User: The target is a DHHA1 domain-containing protein from Nocardioides, possibly a single domain of it.

Target sequence: SVGSGNRRIEAFTGLEGFRYLARERDVVDQLTELLKTQPDDLVGRVGDLVERLRAAEKEIEKARVARLLASAGRFAEDAVDVDGVAVVAARAAGAGGNDVRTLAMDVRGRFPADRPTVVVLLGDADGRVSIVATVNEAGRARGLKAGAFVQALAPVLGGRGGGKDDLAQGGGSDVAKIDEALALVPGLARV

Starting minibinder, 65 residues: GFEDYTLNVQIFPPDSKGLAAVFVDLESPDGQVFFSSEQLNPEDPEFEEQIGELVLEAMEEAENA

In silico complex, binder last:
Amino acid sequence: SVGSGNRRIEAFTGLEGFRYLARERDVVDQLTELLKTQPDDLVGRVGDLVERLRAAEKEIEKARVARLLASAGRFAEDAVDVDGVAVVAARAAGAGGNDVRTLAMDVRGRFPADRPTVVVLLGDADGRVSIVATVNEAGRARGLKAGAFVQALAPVLGGRGGGKDDLAQGGGSDVAKIDEALALVPGLARV
Amino acid sequence: GFEDYTLNVQIFPPDSKGLAAVFVDLESPDGQVFFSSEQLNPEDPEFEEQIGELVLEAMEEAENA
């Protein structure tokens, strides 16, 4: 059975009923000792702790994402113009897959919707390369395809990848080749 | 077959046209990663089914590897 706070009523007879209740009381005693509270307050105290933990975890993640996105402005500012296309090609040092995707989408969102834009970010974390490419609608109207960028870059990085015209991903193992791969991006933007 | 793989799905807020970027990655126990992604309308009644199709795309890539 479960500890205190359980709303199910169990009917017991004899020695088994006594042993069952004694075990539950021991658990309640341990929890009240751990949480510095009274048995009557135990469920409320646990509920408060769960909510505080969720709130703290949310604030930690919010702060982590904010630090991550602090670099997105720099990536956007360093965009180069290639025949009217805004091209972002950058290394997101220390960033893993989820973070690289978050950065790429944020950077793309910093450009006007009517400005053809391609964003290619290469993250390196734990000896692995993450490749993310995204092309906005104006860029796709120019013939740019995110999948084509990843398909060209992934072999250089010792990996695979692909995707659709708007979003593409890949991976690789050759961190030493990141600068070489990034150097290819402006040429790939000339469609 | 996929009980030892790690599935990750990342969904972004919709853009100004109402389209949300969805990324899927599926990692094998030996470290090989398979991908699918698409911009989807989260107001589409089939949105969750479409995410499931992206997961199946990544799984198909893994089976063909």

Where does the binder sit?

Expert: It lies against the target strand bearing Leu167 and Gln169, the loop with Lys164 and Asp166, and a helix presenting Asn98, Arg101, Thr102, Met105 and Arg108. All structures and binding effects here are predicted, not measured. Each trial is compared with the parent, the best design so far.

User: What happens with the binder substitution Q10M?

Expert: Gln10, on the binder's first strand, hydrogen-bonds to target Asn98, Arg101 and Thr102. With methionine, the design ranks far worse. No reliable bound arrangement emerges, probably because methionine cannot replace the amide's hydrogen bonds.

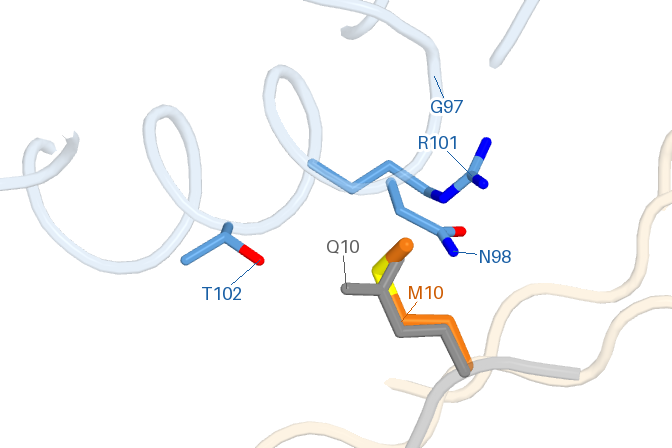
Q10M overlaid on the parent's pose near target Asn98, Arg101 and Thr102, with the old side chain gray, the new one orange and target residues blue. Each close-up shows one of several predicted models, with close polar atoms joined by dashes; a bond that most other predictions lack is treated as absent in the text.

User: And S37W?

Expert: Ser37, on the binder's third strand, rests against target Leu167, hydrogen-bonds to its backbone, and has a backbone hydrogen bond with target Lys164. Tryptophan is strongly disfavored by the calculation. The binder cannot be placed with confidence, suggesting there is no room for so large a ring.

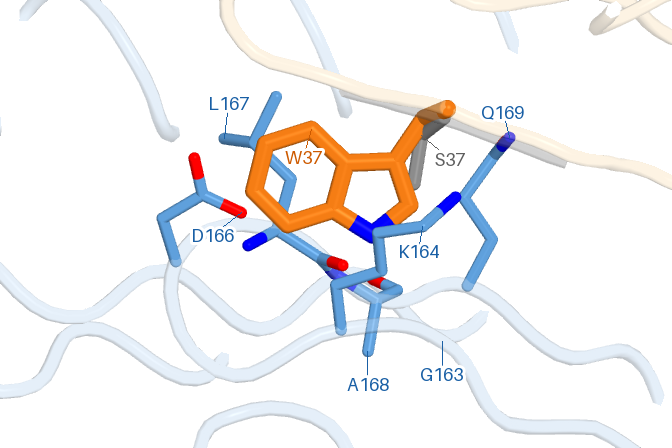
S37W overlaid on the parent's pose near target Lys164, Leu167 and Ala168.

User: What about E38A and Q39E together?

Expert: On that same strand, Glu38 forms a salt bridge with target Lys164, while Gln39 hydrogen-bonds to target Arg108 and Asp166. The pair ranks better and becomes the parent. Ala38 only grazes target Leu167, but Glu39 forms salt bridges with target Arg108 and Arg140, and binder Phe34 now meets target Arg160. The new charge pairs may outweigh repulsion from nearby Asp166, though this trial cannot separate the substitutions.

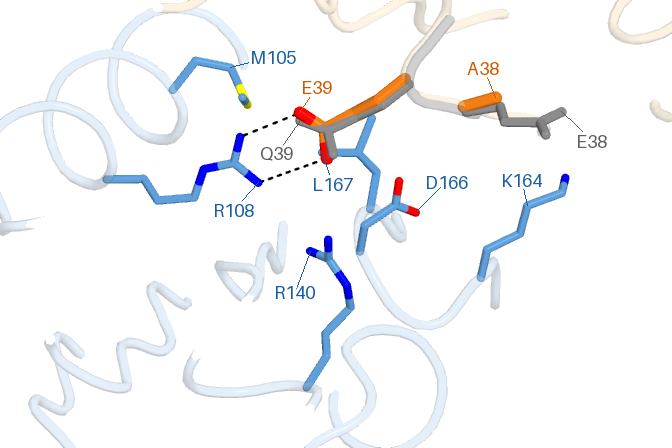
E38A and Q39E near target Arg108, Arg140, Lys164 and Asp166.

User: How does Q10R fare?

Expert: Binder Gln10 still bonds to target Asn98, Arg101 and Thr102 in the parent. Predicted affinity is far lower with arginine. It keeps only the bond to Thr102, and other contacts go, including binder Glu27's salt bridge with target Arg128. A long, positive side chain probably sits poorly beside Arg101.

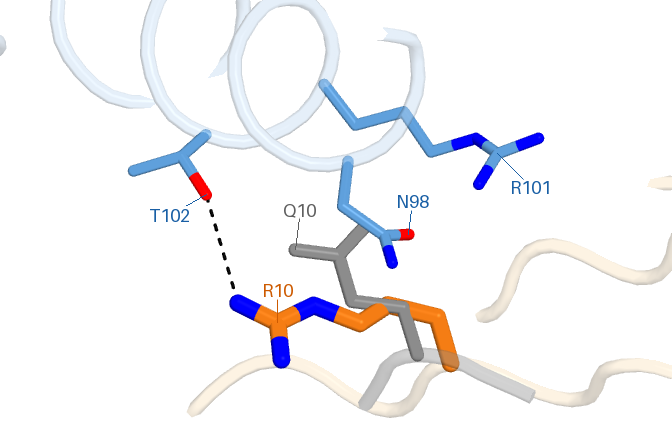
Q10R near target Asn98, Arg101 and Thr102.

User: What does E57S do?

Expert: Glu57, on the binder's helix, pairs with target Lys164. This variant ranks worse. Serine makes no lasting contact, and binder Ser37 loses its backbone hydrogen bond with Lys164, so the glutamate may help hold that target loop in place.

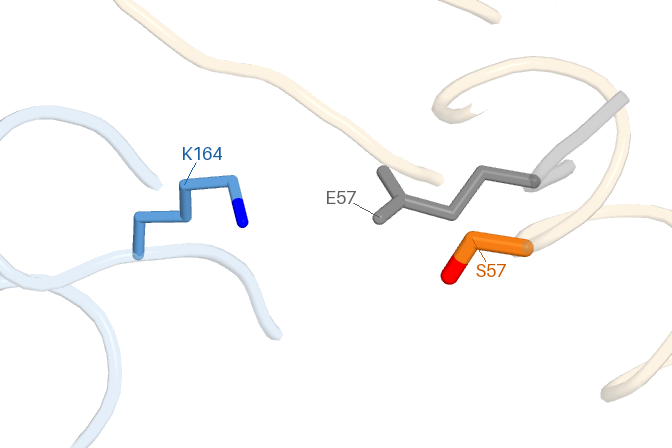
E57S near target Lys164.

User: And F23L?

Expert: Phe23, on the binder's second strand, nestles among target Arg101, Met105, Val132, Leu167 and Gln169. By the model, leucine makes the design far less likely to bind. No dependable pose is found, perhaps because leucine cannot fill the space the broad ring occupies between the target's helix and strands.

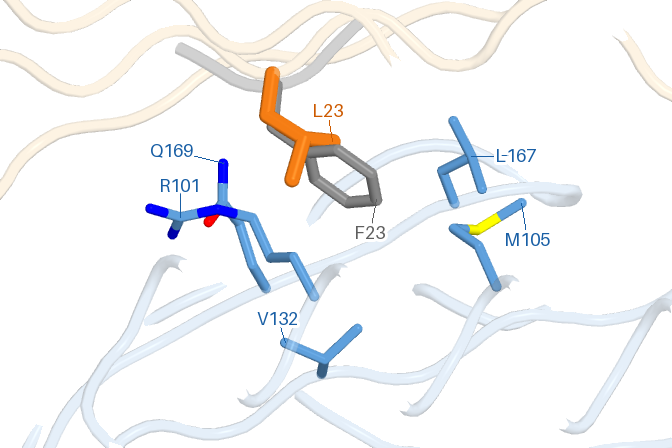
F23L overlaid on the parent's pose among target Arg101, Met105, Val132, Leu167 and Gln169.

User: What about F35Y?

Expert: Phe35, on the binder's third strand, lies over target Gln169, Gly170 and Gly171. The calculation favors tyrosine, which is carried forward. It keeps those contacts and also reaches target Arg160 and Gly161. Elsewhere, binder Asp25 gains a hydrogen bond to target Gln169, while contacts with target Asn98 are lost. Glycines leave backbone exposed for a flat ring to cover, and tyrosine's longer reach probably helps.

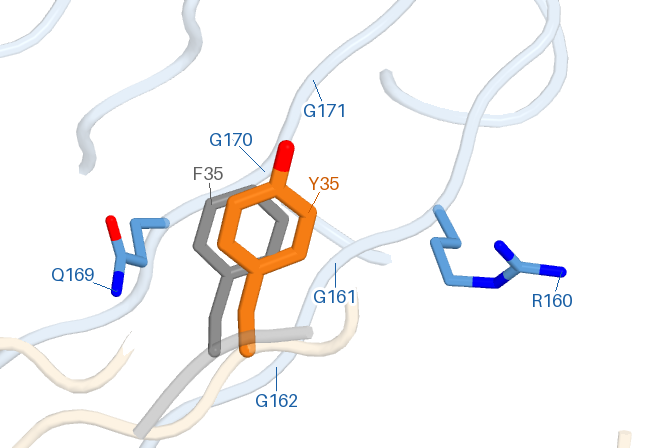
F35Y near target Arg160, Gly161, Gln169, Gly170 and Gly171.

User: How does N8L fare?

Expert: Asn8, on the binder's first strand, now only brushes target Arg101. Leucine ranks far worse. It has no persistent target contact, and the binder loses some contacts with target Gly161 and Lys164. The local contacts do not explain so large a drop.

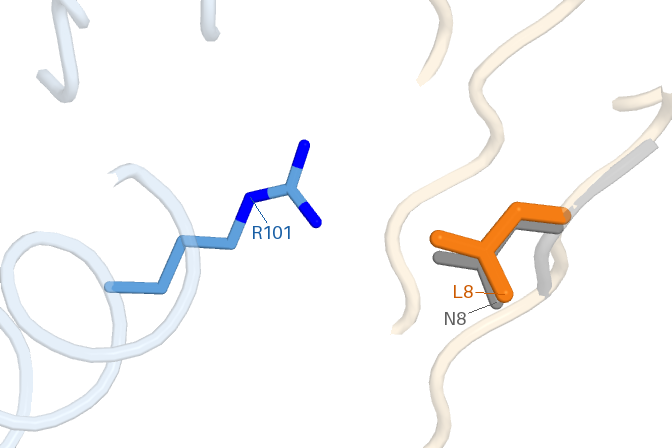
N8L near target Arg101.

User: What happens with A38E?

Expert: Binder Ala38 leans on target Lys164 in this parent. Restoring glutamate leaves predicted affinity about the same, so the parent stays. Glu38 touches Lys164 without its earlier salt bridge, and contacts return at target Asn98 while others fade at target Arg160 and Gln169. The position seems to tolerate either residue.

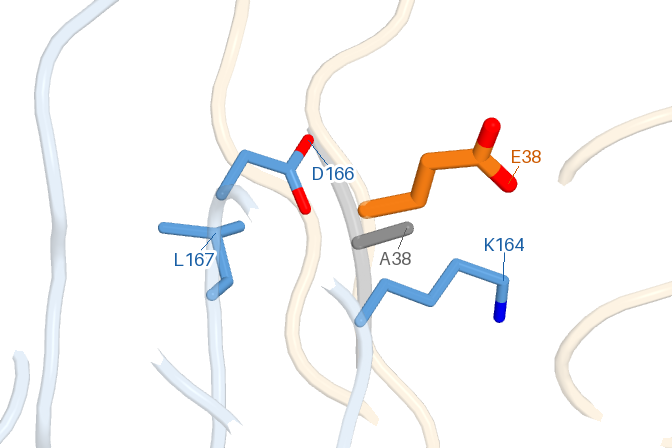
A38E near target Lys164, Asp166 and Leu167.

User: And F12M with A21V?

Expert: Phe12, in a binder loop, covers target Arg101 and Thr102, and Ala21, on the binder's second strand, touches target Met105. The calculation strongly disfavors the pair. Met12 contacts Thr102 and Met105, and Val21 stays on Met105. Contacts with target Asn98 return, but hydrogen bonds to target Gln169 and Arg160 disappear. Either the missing ring or valine's added bulk could be responsible.

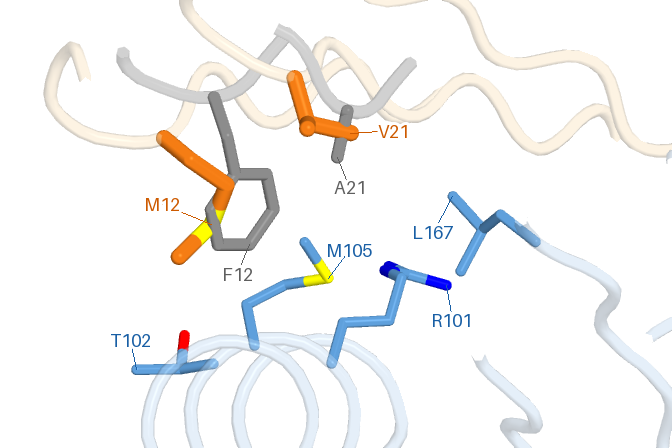
F12M and A21V near target Arg101, Thr102, Met105 and Leu167.

User: What does L54E do?

Expert: Leu54, on the binder's helix, makes only glancing contact with target Lys164. Predicted affinity is lower with glutamate. It does form a salt bridge with Lys164, but binder Ser37 loses its backbone pairing with that lysine, and binder Tyr35 loses contact with target Arg160 and Gly161. The added charge pair may come at the expense of the strand's fit.

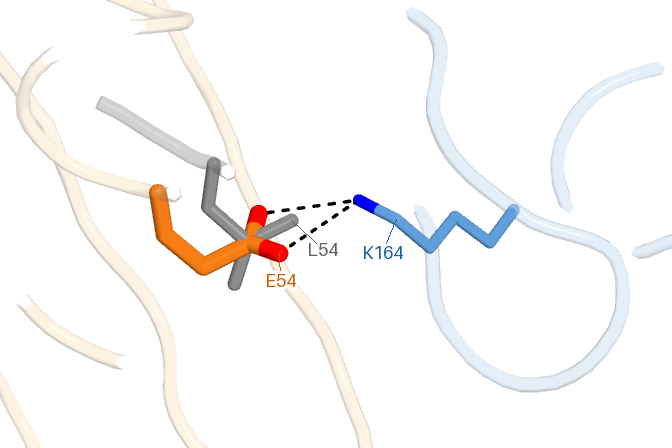
L54E near target Lys164.

User: What about F12D with K17F?

Expert: Both are binder loop positions: Phe12 lies against target Arg101 and Thr102, and Lys17 pairs with target Glu137. This design is far less likely to bind, by the model. Asp12 hardly reaches Thr102, and Phe17 finds no stable partner. The lost ring packing, the lost salt bridge or both could account for it.

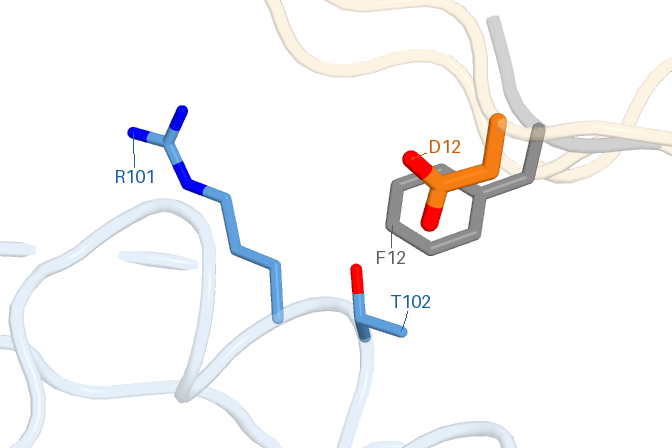
F12D near target Arg101 and Thr102.

User: How does E39Q fare?

Expert: Binder Glu39 forms a salt bridge with target Arg108 and lies against target Asp166 and Leu167. Going back to glutamine ranks worse. It hydrogen-bonds to Arg108 and Asp166 but lacks the charge pair. Since restoring Glu38 makes little difference, Q39E probably accounts for the earlier joint gain.

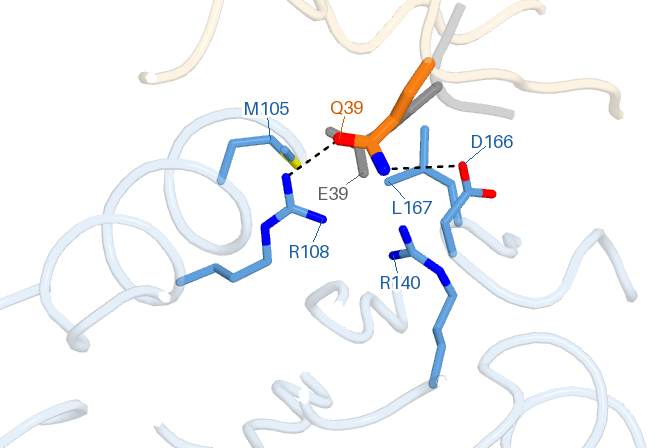
E39Q near target Arg108, Arg140, Asp166 and Leu167.

User: And S37A?

Expert: Binder Ser37 pairs backbone to backbone with target Lys164 and hydrogen-bonds to the backbone of target Leu167. Predicted affinity is far higher with alanine, and this design becomes the parent. Ala37 gives up the bond to Leu167, keeps the pairing with Lys164, and fits against both Leu167 and target Ala168. Taken with the tryptophan result, this suggests a tight space that suits a small nonpolar group better than a hydroxyl, which is costly to remove from water.

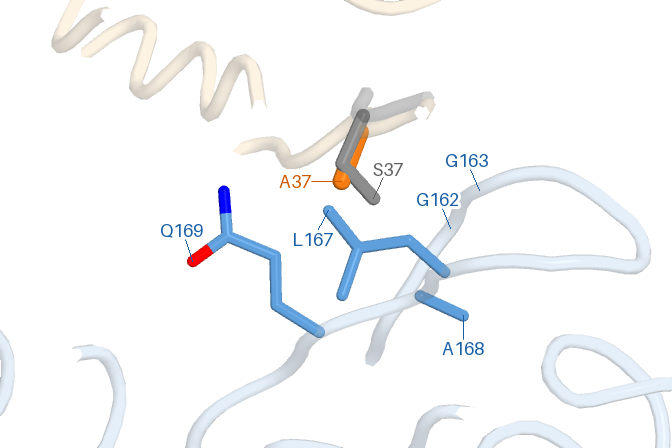
S37A near target Gly163, Leu167 and Ala168.

User: What happens with Q10E and Y35A?

Expert: Binder Gln10 hydrogen-bonds to target Arg101, and binder Tyr35 spans target Arg160, Gly161 and Gln169 through Gly171. The combination ranks worse. Glu10 forms a salt bridge with Arg101. Ala35 gains a backbone hydrogen bond with target Gly162 but, of the ring's partners, retains only Gln169, and binder Val33 loses its bond to Arg160. Lost ring coverage is a plausible cause, although neither substitution is tested alone.

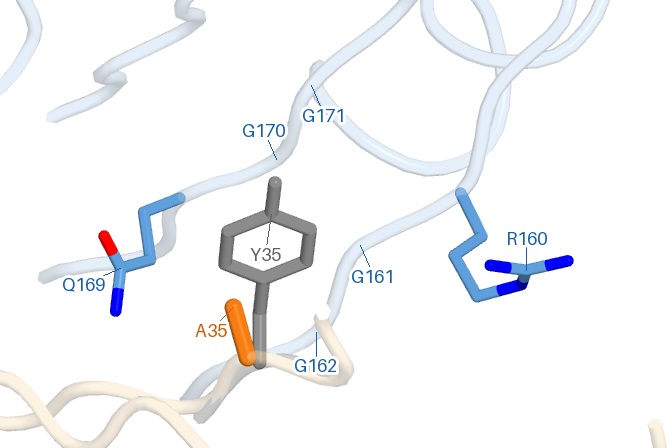
Y35A near target Arg160, Gly162, Gln169 and Gly171.

User: Which design ranks best overall?

Expert: The one carrying F35Y, S37A, E38A and Q39E, all on the binder's third strand. It ranks far better than the start, and its interface is predicted with confidence.

Final sequence: GFEDYTLNVQIFPPDSKGLAAVFVDLESPDGQVFYSAAELNPEDPEFEEQIGELVLEAMEEAENA

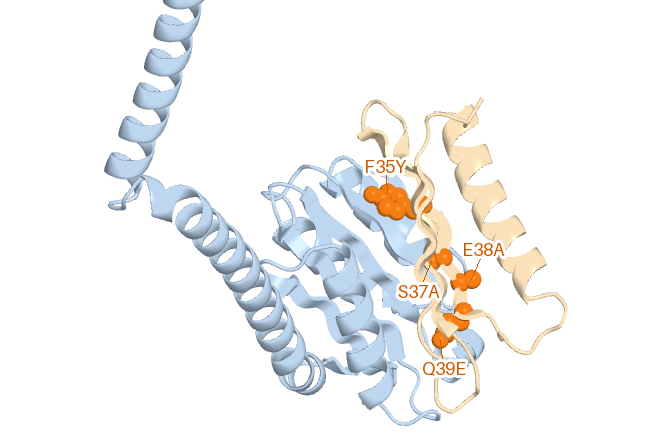
The whole final complex, with the target pale blue, the binder pale orange and side chains that differ from the start as orange spheres.

User: So what does this target want from a binder?

Expert: The predictions favor a closely fitted third strand: Tyr35 over the target's glycine-rich surface, a small nonpolar Ala37 against target Leu167 and Ala168, and an acidic Glu39 facing target Arg108. Binder position 38 accepts alanine or glutamate.

They also favor keeping the binder's aromatic Phe23 between the target's helix and strands, its polar Gln10 beside target Arg101, its acidic Glu57 at target Lys164, and, for unclear reasons, its Asn8. Binder Phe12, Lys17 and Ala21 seem worth keeping, though that evidence comes only from paired substitutions.

On the binder, they disfavor bulk at 37, methionine or arginine at 10, leucine at 8 or 23, and glutamate at 54. An added salt bridge does not by itself raise predicted affinity, so judge it alongside the packing and backbone bonds that change with it.